# Designing a nanobody against a phage acetyltransferase

This site, on an acetyltransferase from unclassified Caudoviricetes, mixes acidic, basic and hydrophobic side chains across its strands and neighboring loops. A binder must cover the nonpolar surfaces while giving partners to the polar groups it cuts off from water. Every structure and every rise or fall in binding described here is computed, and none has been checked by experiment.

Target sequence: MEDGTHEFKYESASCDVVIRKGVAKVLYVYSKHRGRGHAKGLLRRVTEWADENGLELTLTAQGYGGPVQTMLDQNQLIKFYESFGFERADDEGCMTHVEMIRRVA

Starting nanobody: QVQLVESGGGLVQPGGSLRLSCAASRSLSEFPLVGWYRQAPGKERESVASHTLTGRTFYADSVKGRFTISRDNAKNTVYLQMNSLKPEDTAVYYCTTEDEYGYKPSWGQGTQVTVSS

Predicted structure:
């Protein structure tokens, strides 16, 4: 997969995906109508696309202090991403910016 | 490190308009997000408007419908069009960028916006 920037959308949810050297960074996951499974559907599409293209996914979980508002606190946000196969990738225990990685399924 | 220079602030009457500019020393496409924050006296710095690489925008509730963020990648410039200004919009407005990890290593010096009769 060549380097580039993509936008994914599902219902009222969206995110940016930036690809560099076979690794895709998921950025700014947002859902306008929360609690309706839109972000879940979005991430299902992103992860399916990543597997189809052999892409590892990374992200930084940041439930507070970012430009995109979320209903989830930091622990809930981490658990949400874990349900799609993401795992914490840092060992420092940073609570505000948690690096996560999802390997190709 | 990118250098950011804000301009376009000033004194304006309620209901008026201003357009802020933020010139960057490097290509804006290097940053996943560029945005505007503001800080009024005695208040915390707050996010006002943000623009991602794919063109998605986010606004504070207090400015939705009145402010518009845009960017011109050819000029390495981010704009904030502020319409229907209110006294509560009085603040120093800062331009910033985010890295891919969500940190903001670069901020402009700020530009003062004062909305007063």
């Amino acid at each position: 997969m060549e380097d580039g920037t993509h936008e994914f959308k599902y219902e009222s949810a969206s995110c940016d995906v930036v690809i560099r050297k076979g690794v895709a960074k998921v950025l700014y996951v947002y859902s306008k109508h929360r609690g309706r499974g839109h972000a879940k559907g979005l991430l299902r599409r992103v992860t399916e696309w990543a597997d189809e293209n052999g892409l590892e996914l990374t992200l930084t979980a940041q439930g507070y202090g970012g430009p995109v508002q979320t209903m989830l606190d930091q622990n809930q946000l981490i658990k949400f991403y874990e349900s799609f196969g993401f795992e914490r990738a840092d060992d420092e225990g940073c609570m505000t910016h948690v690096e996560m990685i999802r390997r190709v399924a | 490190q990118v250098q950011l220079v804000e301009s376009g602030g000033g004194l304006v009457q309620p209901g008026g308009s201003l357009r802020l500019s933020c010139a960057a020393s490097r290509s804006l496409s290097e940053f996943p997000l560029v945005g505007w924050y503001r800080q009024a006296p005695g208040k915390e710095r707050e996010s006002v408007a943000s623009h991602t690489l794919t063109g998605r925008t986010f606004y504070a509730d207090s400015v939705k419908g009145r402010f518009t963020i845009s960017r011109d990648n050819a000029k390495n410039t981010v704009y904030l069009q502020m319409n229907s200004l209110k006294p509560e919009d009085t603040a120093v407005y800062y331009c910033t960028t985010e890295d891919e990890y969500g940190y903001k290593p670069s901020w402009g010096q700020g530009t003062q916006v004062t909305v007063s009769s």

Numbering runs sequentially along each chain, without an antibody scheme. Of the nanobody's binding loops, CDR1 starts against target Leu27, Tyr28 and Pro67, CDR2 covers the region around target Asp16, and CDR3 reaches target Tyr28, His97 and Glu99. Each trial mutates the baseline, meaning the best nanobody so far.

## Trial 1: S50T+F58W+Y101D+G102N

Problem: What happens when two CDR2 side chains grow and CDR3 gains an acid and an amide?

Solution: Computed binding goes down sharply, and the baseline stays. Binder Phe58 had rested against target Tyr30 and Val68, and binder Tyr101 against target Glu99. Aspartate might repel that glutamate, but the variant has no reliable placement in which to check this.

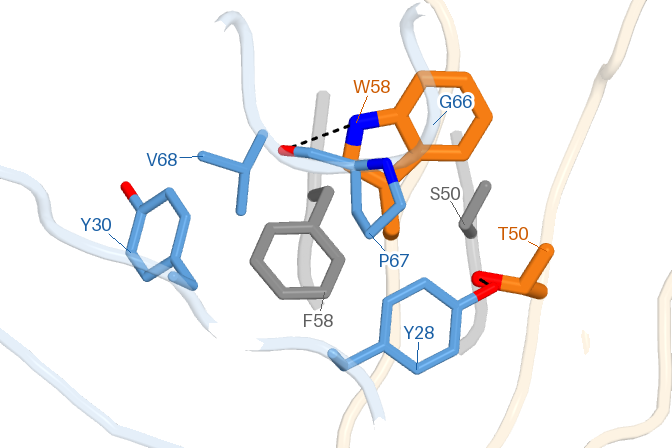
F58W and S50T near target Tyr30, Pro67 and Val68, with old side chains gray, new ones orange and target residues blue. The close-ups each come from a single predicted structure, whose polar contacts are dashed; a bond that most other predictions lack is treated as absent in the text.

## Trial 2: L33I

Problem: Does exchanging a CDR1 leucine for its isomer matter?

Solution: The variant is predicted to bind far worse and is dropped. Binder Leu33 lay against target Tyr28 and Pro67, whereas the new complex is uncertain. Isoleucine branches closer to the backbone, but the contacts do not explain so large a loss.

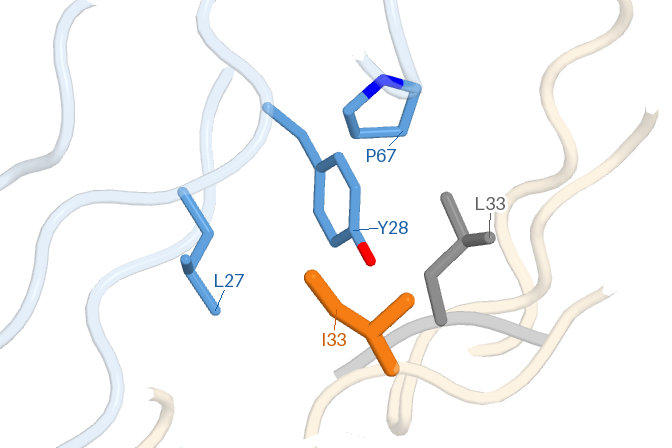
L33I beside target Leu27, Tyr28 and Pro67.

## Trial 3: S50Y+T54R+F58M+Y101R

Problem: How do new arginines in CDR2 and CDR3 fare alongside tyrosine and methionine?

Solution: Predicted affinity is much lower, so the baseline holds. Binder Thr54 had fitted against target Thr5 and Glu7 and hydrogen-bonded to target Asp16. Arginine complements those acids in charge but may be too long for the space. With no dependable structure, the cause stays open.

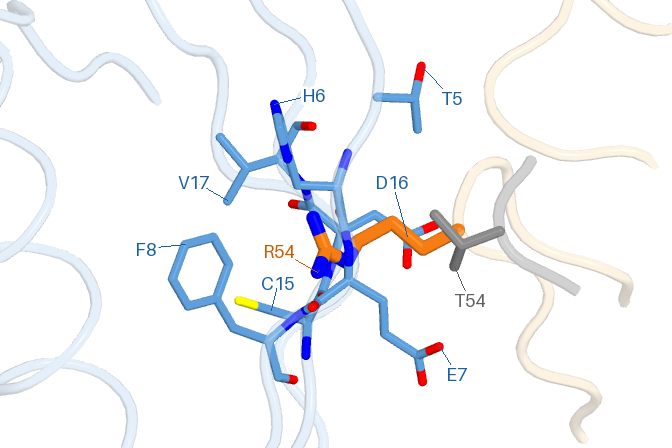
T54R overlaid on the baseline pose, near target Thr5, Glu7 and Asp16.

## Trial 4: T52H+R56Q+F58Y+G102N

Problem: What follows when CDR2's arginine becomes neutral glutamine, amid three other mutations?

Solution: By the model, binding is far less likely, and the mutations are discarded. In the baseline, binder Arg56 forms a salt bridge with target Asp16 and hydrogen bonds to the backbone of target Ser14, Leu27 and Tyr28. Binder Thr52 also bonds to that aspartate. Disrupting this network could explain why no clear pose emerges.

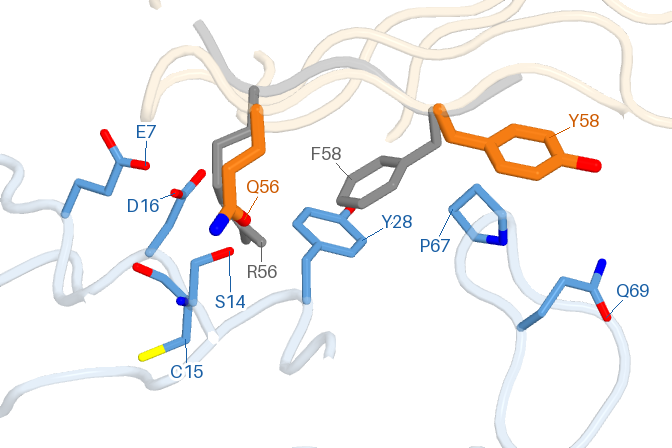
R56Q and F58Y overlaid on the baseline pose, near target Ser14, Asp16 and Tyr28.

## Trial 5: T54P+E100R+Y103G

Problem: CDR2 takes a proline, while CDR3 reverses a charge and sheds a ring. Which way does binding move?

Solution: Computed binding falls steeply, leaving the baseline in place. Proline lacks the hydroxyl that binder Thr54 offers target Asp16, and glycine cannot cover target His97 as binder Tyr103 does. Binder Glu100 only grazed the target. Any of these changes may contribute, since the variant cannot be placed reliably.

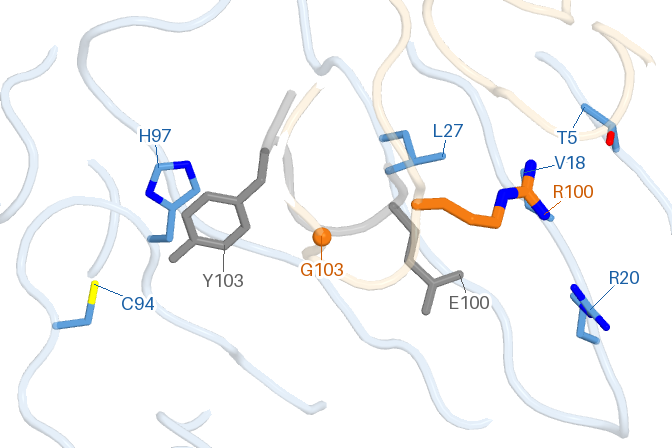
E100R and Y103G overlaid on the baseline pose, near target Arg20, Leu27 and His97.

## Trial 6: F58I+Y101F+Y103R

Problem: What comes of replacing three aromatic residues in CDR2 and CDR3?

Solution: This design is predicted to bind better and becomes the baseline. Binder Ile58 keeps the contact with target Tyr30 but not Val68. Binder Phe101 still meets target Glu99, while binder Arg103 gives up target His97 without finding a steady partner. In the framework, binder Asp61 gains a salt bridge to target Arg34 and a backbone hydrogen bond to target Gln69, so the benefit may be indirect.

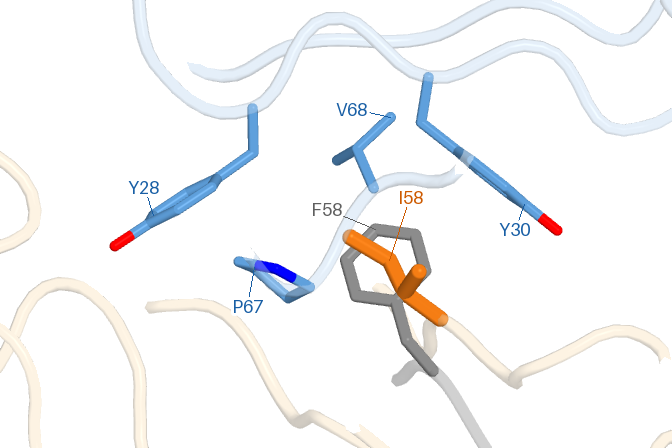
F58I beside target Tyr30, Pro67 and Val68.

## Trial 7: L33P+T54P+R56L+F101Y

Problem: How does the nanobody respond to two prolines, a CDR2 leucine and a restored CDR3 tyrosine?

Solution: Predicted affinity is far lower, and nothing carries forward. Binder Thr54 and Arg56 both engaged target Asp16, and nonpolar replacements would leave its charge poorly satisfied. Proline could also distort the loop where binder Leu33 met target Tyr28, though no trustworthy pose is available to show it.

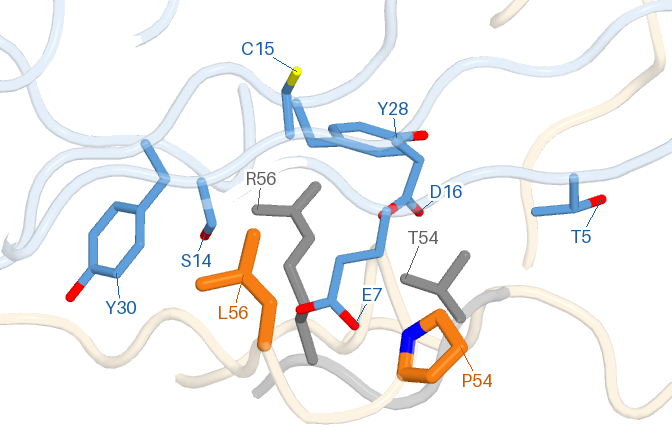
R56L and T54P overlaid on the baseline pose, near target Glu7, Asp16 and Tyr28.

## Trial 8: P32S

Problem: What if a rigid CDR1 proline becomes a small, polar serine?

Solution: Computed binding goes up, and P32S joins the baseline. Binder Pro32 had only brushed target Leu27 and Tyr28, whereas serine sits against that tyrosine and hydrogen-bonds to it. Binder Glu98 now also leans on the ring, and binder Phe101 gains contact with target Arg20 and a backbone hydrogen bond to target Lys25. The mutation seems to help neighboring CDR3 settle too.

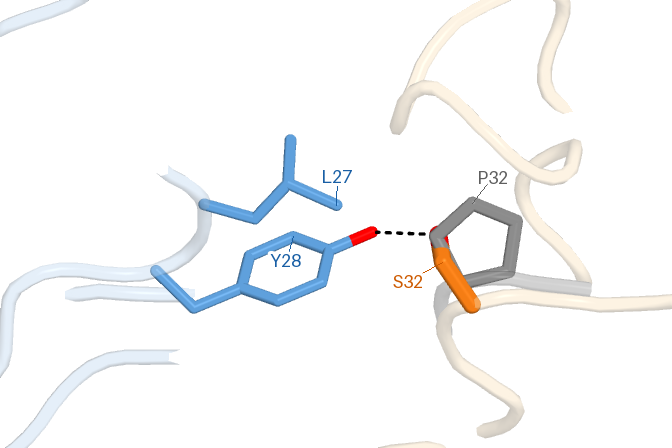
P32S beside target Leu27 and Tyr28.

## Trial 9: L33Y+S50A+R56M+E98K

Problem: What results from mutating all three loops, including a CDR3 charge reversal?

Solution: The model makes this variant much less likely to bind, so it is set aside. Methionine approaches the length of binder Arg56 but cannot form its salt bridge to target Asp16. Binder Leu33 and Glu98 both touched target Tyr28, so several supports probably fail together. The new arrangement is unresolved.

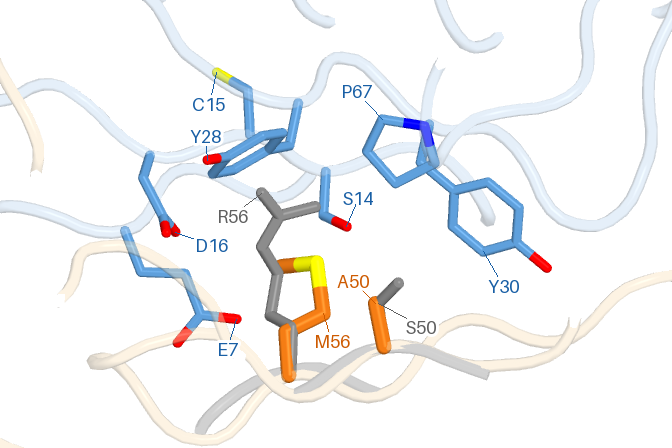
R56M and S50A overlaid on the baseline pose, near target Asp16, Tyr28 and Pro67.

## Trial 10: R103K

Problem: Does it matter which basic residue occupies this CDR3 position?

Solution: Predicted affinity is about the same, and the baseline keeps arginine. In the current baseline, binder Arg103 forms a salt bridge with target Glu99 while lying near the like charge of target Lys25. Lysine reproduces both, suggesting that the two are interchangeable here.

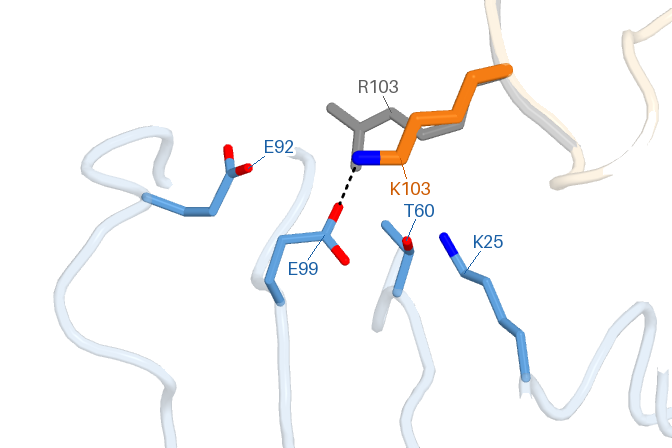
R103K near target Lys25 and Glu99.

## Trial 11: S32R+S50N+R56F+E98K

Problem: Suppose CDR1 and CDR3 gain positive charge while CDR2 takes an amide and a ring. What changes?

Solution: Computed binding drops heavily, and the baseline stands. Binder Ser32, Arg56 and Glu98 all hydrogen-bonded to target Tyr28, and all are replaced. Phenylalanine also offers no charge to target Asp16. These losses plausibly account for the lack of a convincing pose.

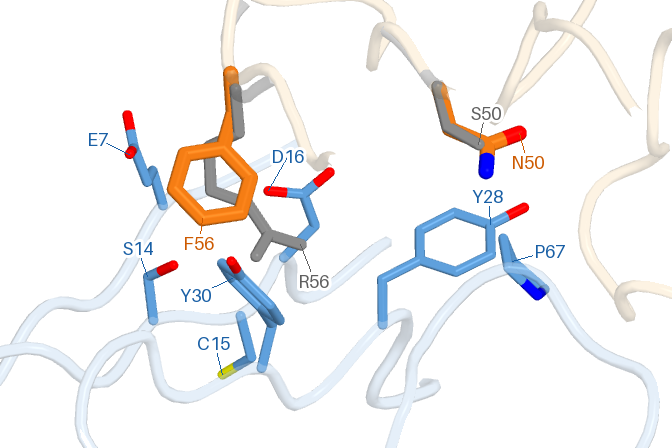
R56F and S50N overlaid on the baseline pose, near target Asp16, Tyr28 and Pro67.

## Trial 12: L33I+T52R+R103K

Problem: How do two earlier mutations behave alongside an extra CDR2 arginine?

Solution: The combination is predicted to bind far worse and is not kept. Binder Thr52 bonded to target Asp16 and touched target Tyr28, where arginine might crowd binder Arg56. However, the geometry is uncertain, and L33I alone gave a large loss earlier, so T52R cannot be singled out.

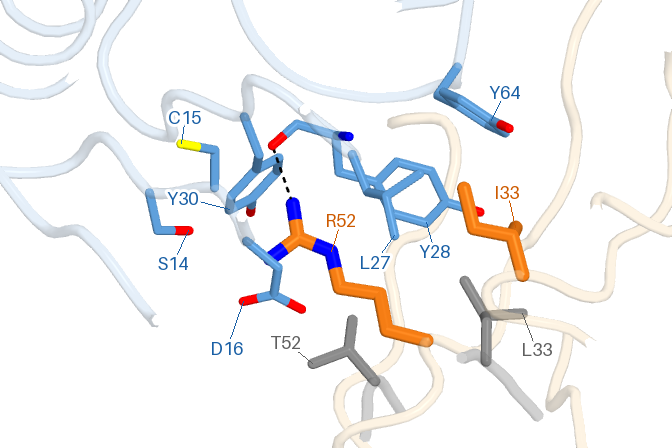
T52R and L33I near target Asp16, Leu27 and Tyr28.

## Trial 13: S32F+T57V+E100M+F101Y

Problem: What happens when three polar side chains turn hydrophobic and a CDR3 ring gains a hydroxyl?

Solution: Binding becomes far less likely by the model, and the baseline is unchanged. Phenylalanine lacks the hydroxyl that binder Ser32 offers target Tyr28, and methionine cannot keep binder Glu100's salt bridge with target Arg20. No stable placement is predicted, so extra hydrophobic surface apparently does not compensate.

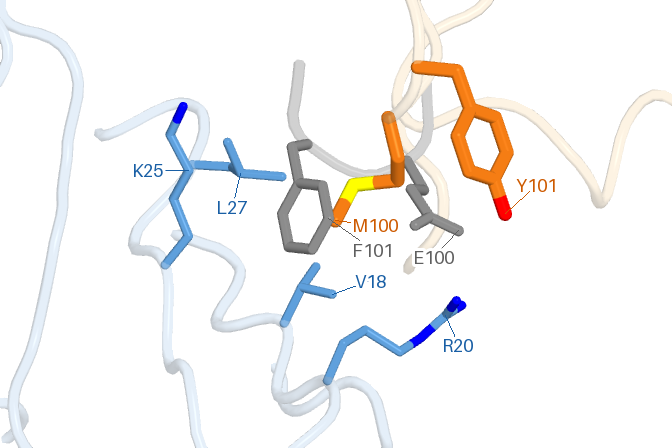
F101Y and E100M overlaid on the baseline pose, near target Val18, Arg20 and Lys25.

## Trial 14: S32T+R56H+T57S+I58L

Problem: How do three conservative mutations fare together with histidine in place of CDR2's arginine?

Solution: Predicted affinity is much lower, and the set is rejected. Binder Thr32, Ser57 and Leu58 largely preserve their predecessors' contacts. Binder His56 hydrogen-bonds to target Glu7 but loses arginine's backbone bonds and its salt bridge to target Asp16. That is the likeliest cause, although binder Phe101 also loses hold of target Arg20 and Lys25.

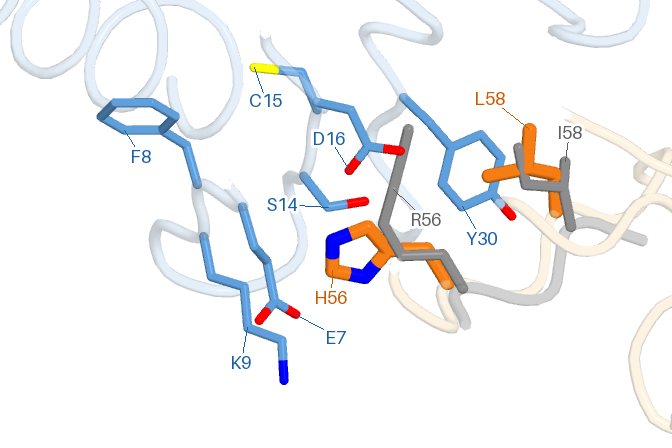
R56H and I58L near target Glu7, Asp16 and Tyr30.

## Trial 15: L33I+F101W+R103K+P105R

Problem: What does the CDR1 isoleucine do alongside a larger ring and two basic substitutions in CDR3?

Solution: Computed binding goes up, and all four mutations enter the baseline. Binder Trp101 keeps phenylalanine's contacts with target Val18, Arg20 and Lys25 and adds target Val23, so its broader ring may help. Binder Lys103 loses the salt bridge to target Glu99, binder Arg105 just reaches target Pro67, and CDR2 gains contacts with target Thr5 and His6.

Binder Ile33 meets target Tyr28 and Pro67 as leucine did. Given trial 2, its effect appears to depend on the surrounding sequence. No single mutation can take the credit.

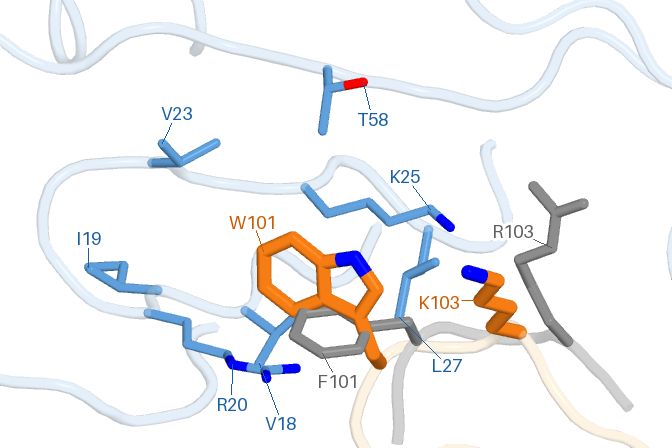
F101W and R103K near target Val18, Arg20, Val23 and Lys25.

## Trial 16: E98Y

Problem: What is the effect of trading a CDR3 glutamate for tyrosine?

Solution: The variant is predicted to bind worse, so glutamate stays. Binder Glu98 pressed against target Tyr28 and hydrogen-bonded to it, while tyrosine merely skims it. Binder Trp101 also loses target Val23 and its backbone bond to target Lys25. A new salt bridge from binder Glu100 to that lysine apparently cannot make up the difference.

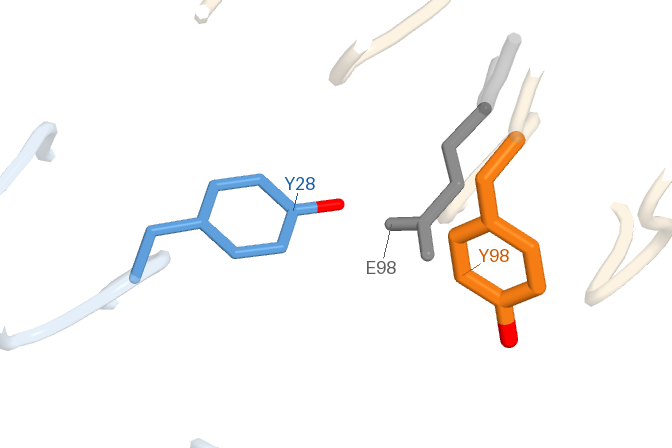
E98Y beside target Tyr28.

## Trial 17: T52A+R56P+I58M+G102N

Problem: What if CDR2 takes alanine, proline and methionine while a CDR3 glycine becomes asparagine?

Solution: Predicted affinity is far lower, and the baseline remains. Alanine and proline cannot supply the side-chain bonds that binder Thr52 and Arg56 made to target Asp16, which probably matters most. The pose is too uncertain to tell whether methionine keeps binder Ile58's contacts with target Tyr30 and Val68.

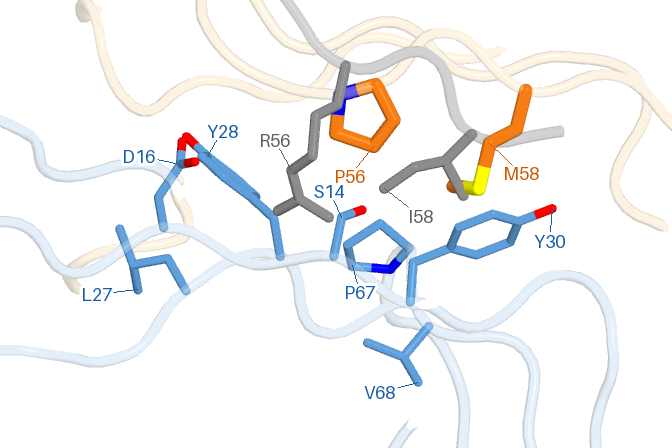
R56P and I58M overlaid on the baseline pose, near target Asp16, Tyr30 and Val68.

## The resulting design: P32S+L33I+F58I+Y101W+Y103K+P105R

The best design comes from trial 15 and includes changes from trials 6 and 8. It is predicted to bind far better than the start, with a confidently modelled interface.

Final sequence: QVQLVESGGGLVQPGGSLRLSCAASRSLSEFSIVGWYRQAPGKERESVASHTLTGRTIYADSVKGRFTISRDNAKNTVYLQMNSLKPEDTAVYYCTTEDEWGKKRSWGQGTQVTVSS

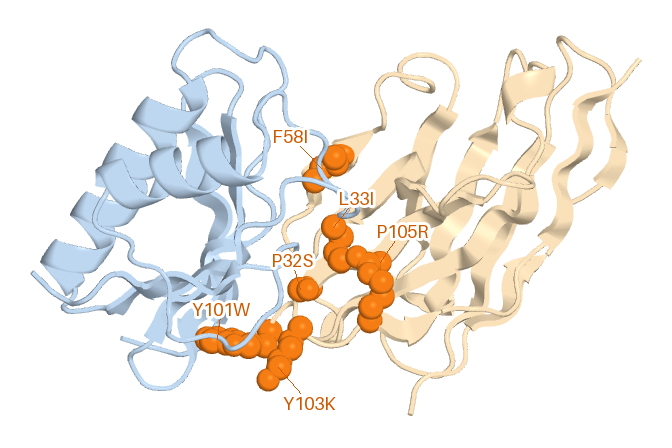
The final complex, with the target pale blue, the binder pale orange and side chains that differ from the start as orange spheres.

## What this target wants

The predictions favor a polar CDR2 network around target Asp16, with arginine at binder position 56 and small hydroxyl-bearing threonines at 52 and 54. Every variant replacing one of these is predicted to bind far worse, though each carries other mutations too.

Around target Tyr28, they favor hydrogen-bonding partners, binder Ser32 and Glu98, each supported by a single-mutation trial. Hydrophobic residues complete the modelled interface: aliphatic side chains at binder positions 33 and 58, and a large aromatic at 101 against target Val18, Arg20, Val23 and Lys25. Binder position 103 accepts either arginine or lysine.

The predictions argue against bulky residues or proline in the CDR2 network, against removing target Tyr28's polar partners, and against assuming that a swap as small as L33I behaves alike in every background.